# Nanobody design review: Toyonsin

Target, Toyonsin from Bacillus: MINTAWKIIKALQKYGTKAYNVIKKGGQAMYDSFMAAKAKGWTHAAWWLVEHGSTLGTFYDLLKAAGLID

Starting nanobody, numbered sequentially along the chain: QVQLVESGGGSVQAGGSLRLSCAASGSTISTYVMAWFRQAPGKGREGVAVIEGDFLLSDAVKGRFTISQDNAKNTLYLQMNSLKPEDTAMYYCAATDKGRYYRGLRSSENYPYWGQGTQVTVSS

Backbone model:
Amino acid sequence: MINTAWKIIKALQKYGTKAYNVIKKGGQAMYDSFMAAKAKGWTHAAWWLVEHGSTLGTFYDLLKAAGLID
Amino acid sequence: QVQLVESGGGSVQAGGSLRLSCAASGSTISTYVMAWFRQAPGKGREGVAVIEGDFLLSDAVKGRFTISQDNAKNTLYLQMNSLKPEDTAMYYCAATDKGRYYRGLRSSENYPYWGQGTQVTVSS
């Protein structure tokens, strides 16, 4: 779970807009909530993902399907 | 079931380093989510770091502290660099079962197993 959260964050840091557009496909509400946590910093984003396991899974699956996570 | 004993605390000047250890017995730490908490006088317990393979650090200590574990020695570590007076606190090792941290991994209420603590004092 913590490892998966960092994989998502590393993909967002590496691919920028491309990766953000990918996770947005998971739904506007979860995307907005995550972006509010990220606005407080990447540590807050990591903690948010670990605490929101269904969203963590959705973001991981979307990024992996897009080829942005190995 | 797991018993936790912290060590490595002490007094140090600001900018200095300390390494805290948490020796575990009765169970293997690799089966738990392990954490460091701290409590300054008159304040609540504050989550500092959590490890389950990868790790998370609080904003207050990121870039300065590192959490790690040595499964062969059944020991959890907290490497504390660039110490500041505001890091002065009693530091606690804590453990919770892996399935119990759905929410509030930074909340002391999720952790049933605790050590007795080790004091860290950082002077200007």

Every structure and outcome here reflects a computer prediction of the interface, not an experiment.

## Phe55 to Leu, Leu56 to Gln, Leu105 to Asp

With these mutations, computed binding goes down, and the variant has no reliable pose. In the starting design, CDR2's Leu56 nestles among target Ile2, Trp6, Ala46, Trp47 and Val50, while CDR3's Leu105 grazes target Trp47, Val50 and Glu51. Polar replacements plausibly suit this greasy surface poorly.

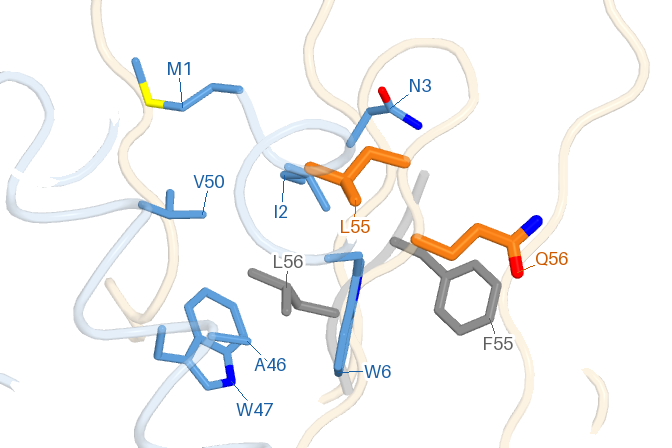
Leu56 to Gln and Phe55 to Leu, overlaid on the earlier pose near target Ile2, Trp6 and Trp47, with old side chains gray, new ones orange and target residues blue. These views use one predicted model apiece and draw its polar contacts as dashes; the description keeps to bonds found in a majority of the models.

## Leu56 to Ile, Tyr101 to Asp

This pair comes out behind in the prediction, with no dependable placement. Isoleucine keeps position 56 hydrophobic but branches closer to the backbone, and aspartate removes the CDR3 ring resting on target Met1. Either could contribute.

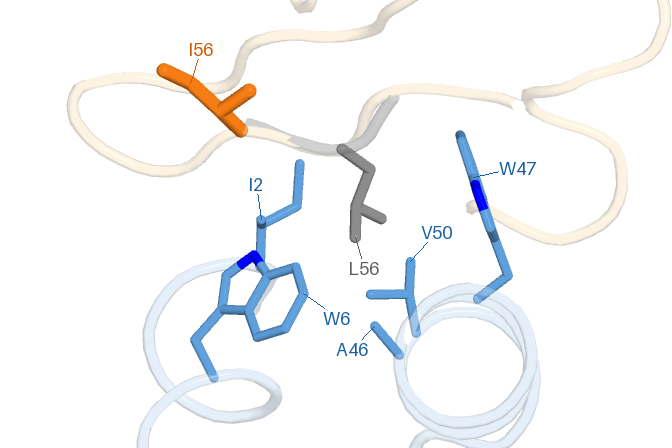
Leu56 to Ile, overlaid on the earlier pose near target Ile2, Ala46 and Trp47.

## Asp54 to Gly, Tyr101 to Asp

Computed binding holds about level, so the starting design remains the current lead. CDR2's Asp54 lies against target Ile2, Asn3 and Trp6 and hydrogen-bonds to Asn3. Neither its side chain nor Tyr101's seems essential, although the variant's pose is uncertain.

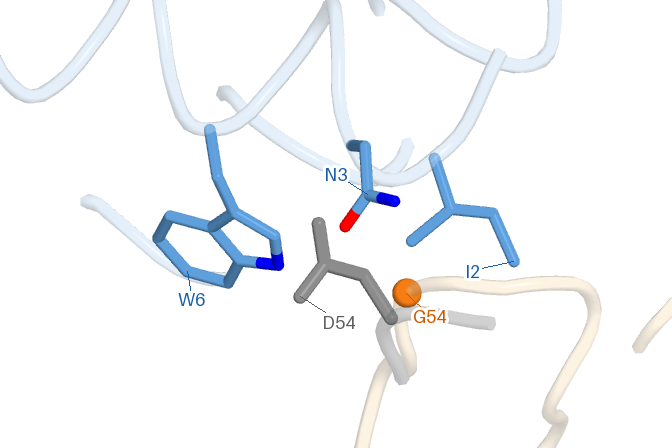
Asp54 to Gly beside target Ile2, Asn3 and Trp6.

## Glu52 to Asp, Tyr102 to Gly

The prediction is essentially unchanged, and neither mutation is kept. Shortening the CDR2 acid loosens its contact with target Ile2. In CDR3, glycine skims target Val50 and Glu51 just as tyrosine does, suggesting that the ring adds little.

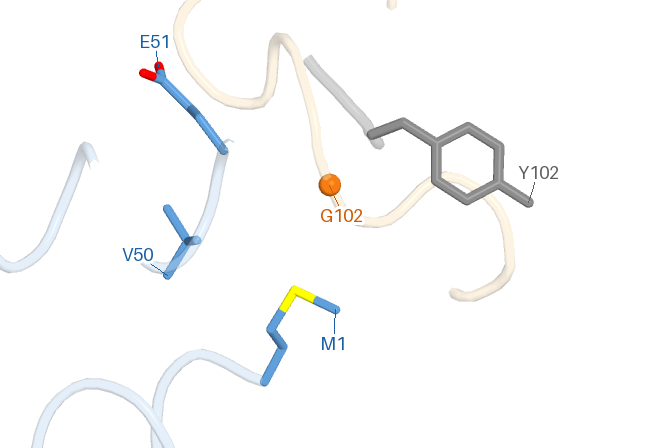
Tyr102 to Gly near target Met1, Val50 and Glu51.

## Val50 to Phe, Asp59 to Ser, Arg103 to Tyr

Computed binding goes down, leaving no trustworthy pose. The binder's Val50, in CDR2, fits against target Ile2 and Trp47, where phenylalanine may be too bulky. The variant also replaces Asp59, which hydrogen-bonds to target His44, and Arg103, a positive charge near target Glu51.

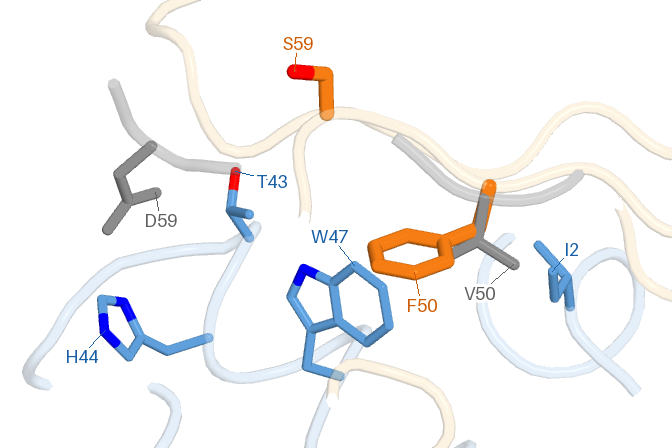
Val50 to Phe and Asp59 to Ser, overlaid on the earlier pose near target Ile2, His44 and Trp47.

## Tyr101 to Asp, Tyr102 to Gly, Leu105 to Ile

These CDR3 mutations come out ahead in the prediction and form the current lead. Where Leu105 only brushes the target, Ile105 sits firmly against its Met1, Trp47 and Val50. Asp101 and Gly102 make only light contact. Better hydrophobic fit at 105 is a plausible cause, though removing the rings may also help.

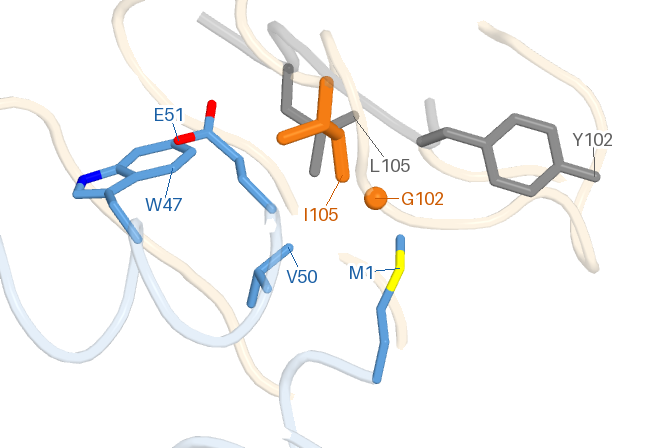
Leu105 to Ile and Tyr102 to Gly near target Met1, Trp47, Val50 and Glu51.

## Leu57 to Arg, Asp101 to Glu, Gly102 to Ala

Computed binding goes down sharply, and no pose is convincing. CDR2's Leu57 hydrogen-bonds to target Trp47 through its backbone, which arginine could also do, and the other positions are peripheral. The contacts do not explain the loss.

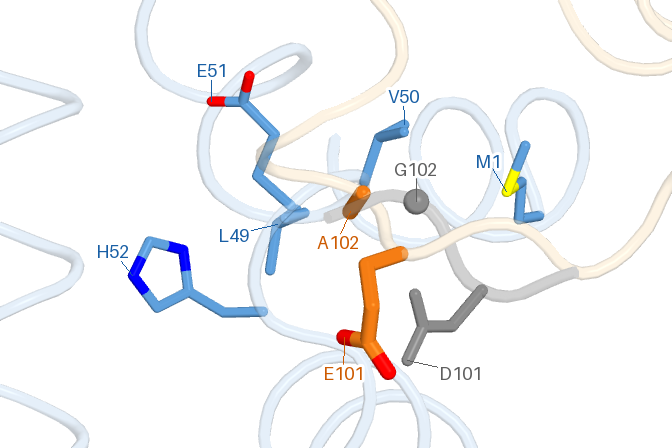
Gly102 to Ala and Asp101 to Glu, overlaid on the earlier pose near target Met1, Val50 and Glu51.

## Val50 to Ile, Asp54 to Asn, Phe55 to Trp

This CDR2 variant comes out behind in the prediction. Ile50 reaches target Ile2 as well as Trp47, Asn54 bonds to target Asn3 through its backbone, and Trp55 preserves the backbone bond to target Trp6. However, Ile105 loses its packing against target Val50, hinting that added bulk in CDR2 shifts CDR3.

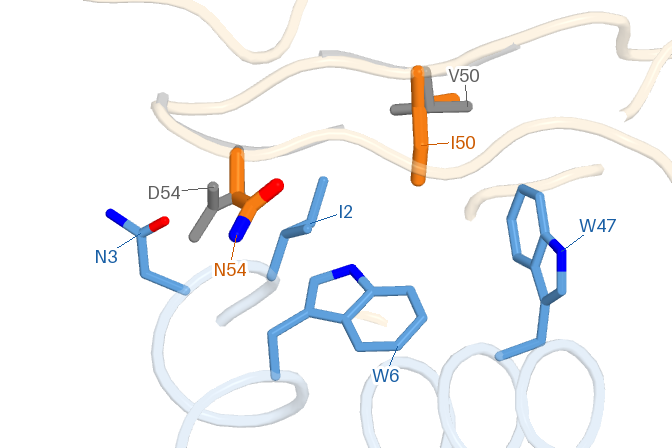
Asp54 to Asn and Val50 to Ile beside target Ile2, Asn3, Trp6 and Trp47.

## Val33 to Asp, Ser58 to Asn, Ile105 to Leu

Here computed binding goes far down, without a reliable pose. Restoring leucine may undo Ile105's close fit, while Asp33 puts a charge in CDR1 near hydrophobic target Met1. Ser58 only grazes target Trp47 in the current lead.

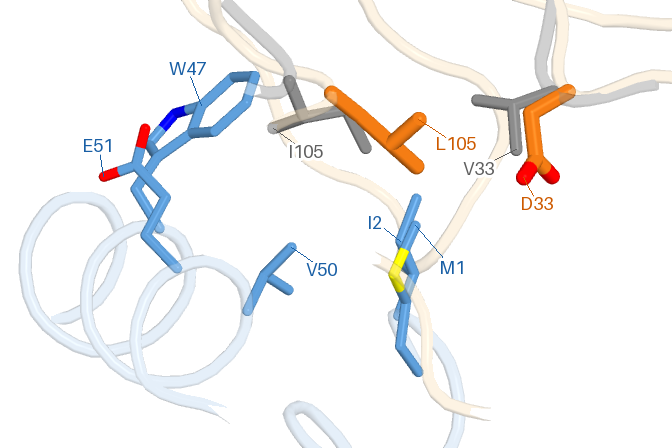
Ile105 to Leu and Val33 to Asp, overlaid on the earlier pose near target Met1, Trp47 and Val50.

## Phe55 to Leu, Leu56 to Ile, Gly102 to Gln

The variant comes out far behind in the prediction and cannot be placed confidently. It reshapes both Phe55, whose backbone bonds to target Trp6, and the closely packed Leu56. Glutamine might also crowd target Met1, Val50 and Glu51, which glycine skims.

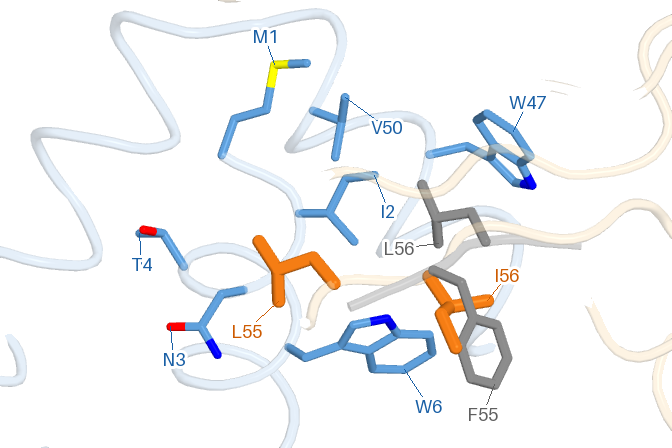
Leu56 to Ile and Phe55 to Leu, overlaid on the earlier pose near target Ile2, Trp6 and Trp47.

## Asp59 to Asn, Gly102 to Arg, Ile105 to Val

Computed binding goes down steeply, with the pose unresolved. Valine may be too short to fill Ile105's place against target Met1, Trp47 and Val50. Asn59 neutralizes the partner of target His44, and Arg102 adds considerable bulk, so the cause is ambiguous.

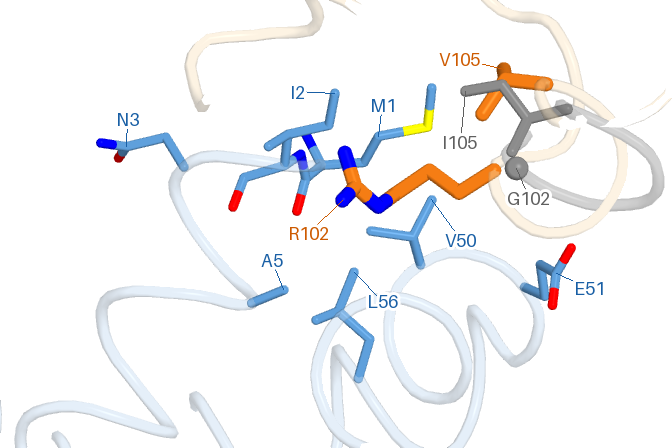
Ile105 to Val and Gly102 to Arg, overlaid on the earlier pose near target Met1, Val50 and Glu51.

## Glu52 to Asp, Asp54 to Gly, Leu56 to Ile

Together these come out far ahead in the prediction and become the current lead. Ile56 concentrates on target Ile2, Ala46 and Trp47, giving up Trp6 and Val50. Gly54 bonds to target Asn3 through its backbone, and Asp52 brushes target Ile2. Elsewhere, Asp59 switches from target His44 to Thr43, Arg103 settles against target Glu51, and Leu57 loses its bond to target Trp47.

Each mutation has already appeared in a level or losing variant, so the gain probably depends on context. A trimmer, more flexible CDR2 may let the binder reseat.

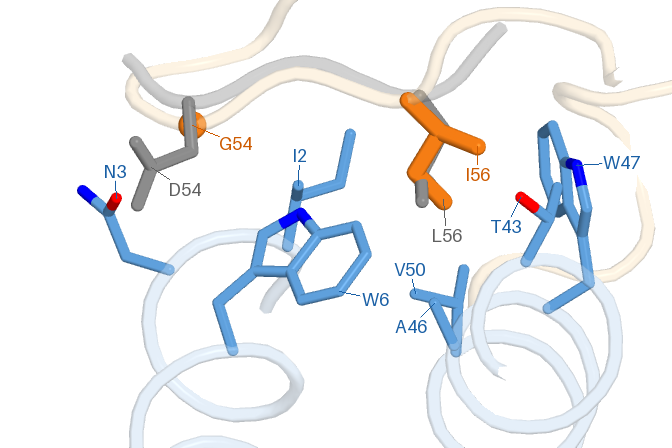
Leu56 to Ile and Asp54 to Gly beside target Ile2, Asn3, Ala46 and Trp47.

## Gly99 to Ser, Ser108 to Ala

Computed binding stays about the same, and the current lead stands. Neither CDR3 position has a lasting target contact beforehand, and Ser99 gains only a faint touch on target Met1.

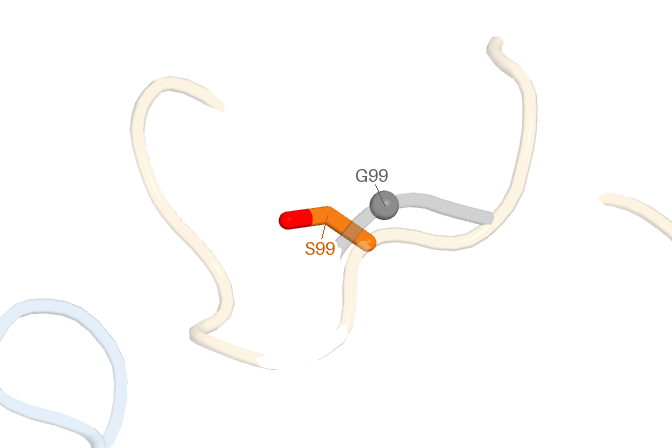
Gly99 to Ser, with no target residue close enough to show.

## Ser107 to Gly, Ser108 to Ala

With this pair, computed binding goes up, and both mutations join the current lead. Neither position contacts the target steadily, before or after. Since Ala108 also appears in the preceding level variant, Gly107 is the likelier contributor, perhaps by easing the loop beside Ile105 and Arg106.

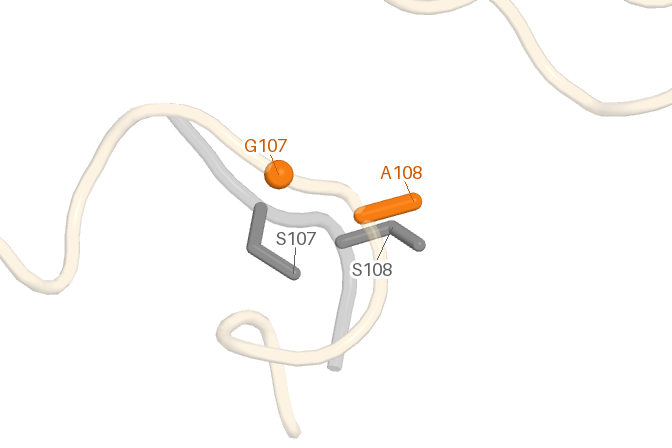
Ser107 to Gly and Ser108 to Ala, with no target residue close enough to show.

## Asp101 to Val, Arg106 to Gly

The variant comes out well behind in the prediction, a large loss with no dependable pose. CDR3's Arg106 lies against target Trp47 and forms a salt bridge with target Glu51, and glycine can do neither. That probably matters more than Asp101's light touch on target Met1.

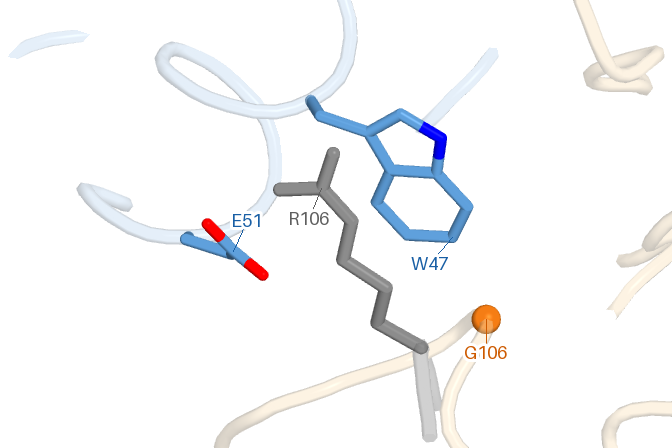
Arg106 to Gly, overlaid on the earlier pose near target Trp47 and Glu51.

## Asp52 to Leu, Ile56 to Leu, Ile105 to Leu

Three leucines send computed binding far down and leave the pose uncertain. Both isoleucines press against target Ile2 and Trp47, and leucine is similarly greasy, so shape may be what counts. Leu52 also removes a charge near target Ile2, which confounds the comparison.

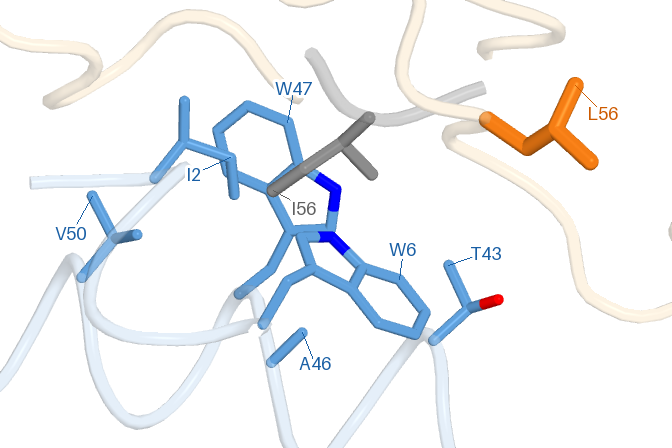
Ile56 to Leu beside target Ile2, Ala46 and Trp47.

## Phe55 to Ile, Ile56 to Val, Asp101 to Tyr

Computed binding again goes down heavily, with no credible placement. Valine may underfill Ile56's site among target Ile2, Ala46 and Trp47. Branching at 55 could disturb the backbone bond to target Trp6, and Tyr101 returns bulk near target Met1.

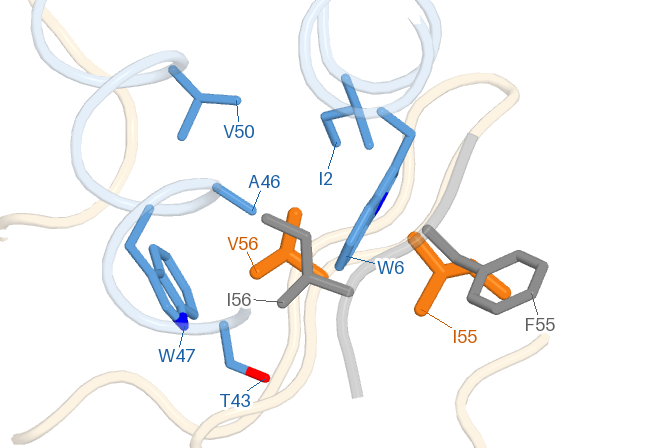
Ile56 to Val and Phe55 to Ile beside target Ile2, Trp6 and Trp47.

## Val50 to Ile, Ile56 to Trp, Asp59 to Arg

This set comes out far behind in the prediction, lacking a reliable pose. Ile50 and Trp56 both add volume against target Trp47 and may overcrowd it. Arg59 reverses the charge of the residue bonded to target Thr43.

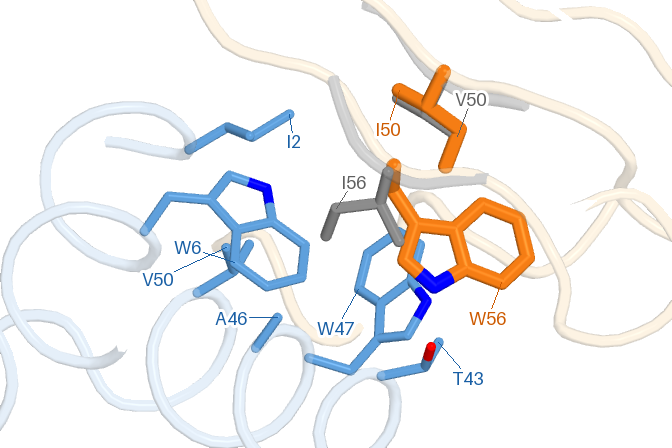
Ile56 to Trp and Val50 to Ile, overlaid on the earlier pose near target Ile2, Ala46 and Trp47.

## Gly54 to Gln, Arg106 to Lys

Computed binding goes down sharply, and the pose is unsettled. Lysine keeps the charge facing target Glu51 but lacks arginine's flat guanidinium group, which may suit target Trp47. Glutamine could equally hinder the backbone bond from position 54 to target Asn3.

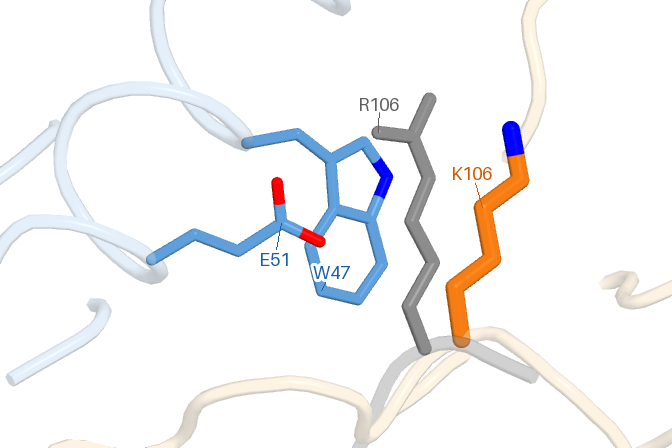
Arg106 to Lys, overlaid on the earlier pose near target Trp47 and Glu51.

## The final design

The best design carries Asp52, Gly54, Ile56, Asp101, Gly102, Ile105, Gly107 and Ala108. It comes out far ahead of the start in the prediction, with a confidently modelled interface.

Final sequence: QVQLVESGGGSVQAGGSLRLSCAASGSTISTYVMAWFRQAPGKGREGVAVIDGGFILSDAVKGRFTISQDNAKNTLYLQMNSLKPEDTAMYYCAATDKGRDGRGIRGAENYPYWGQGTQVTVSS

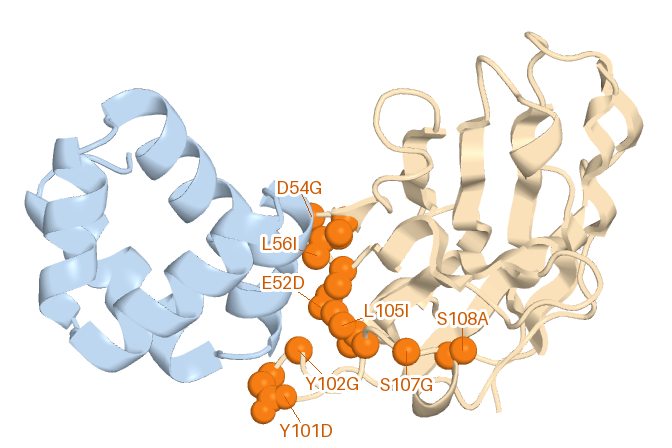
The final complex, with the target pale blue, the binder pale orange and side chains that differ from the start as orange spheres.

## What Toyonsin wants from a binder

The predictions favor compact hydrophobic side chains around target Trp47: the binder's Val50, Ile56 and Ile105, with both isoleucines also reaching target Ile2. Polar contacts surround this core. The backbones of Gly54 and Phe55 bond to target Asn3 and Trp6, Asp59 and framework Lys62 bond to target Thr43, and Arg103 and Arg106 engage target Glu51. Small residues at 52, 102 and 107 accompany the predicted gains.

The predictions disfavor extra bulk at 50, polar, oversized or shortened side chains at 56, polar or shortened ones at 105, and replacing Asp59 or Arg106. Every variant changes several residues, so these preferences are inferred from combinations.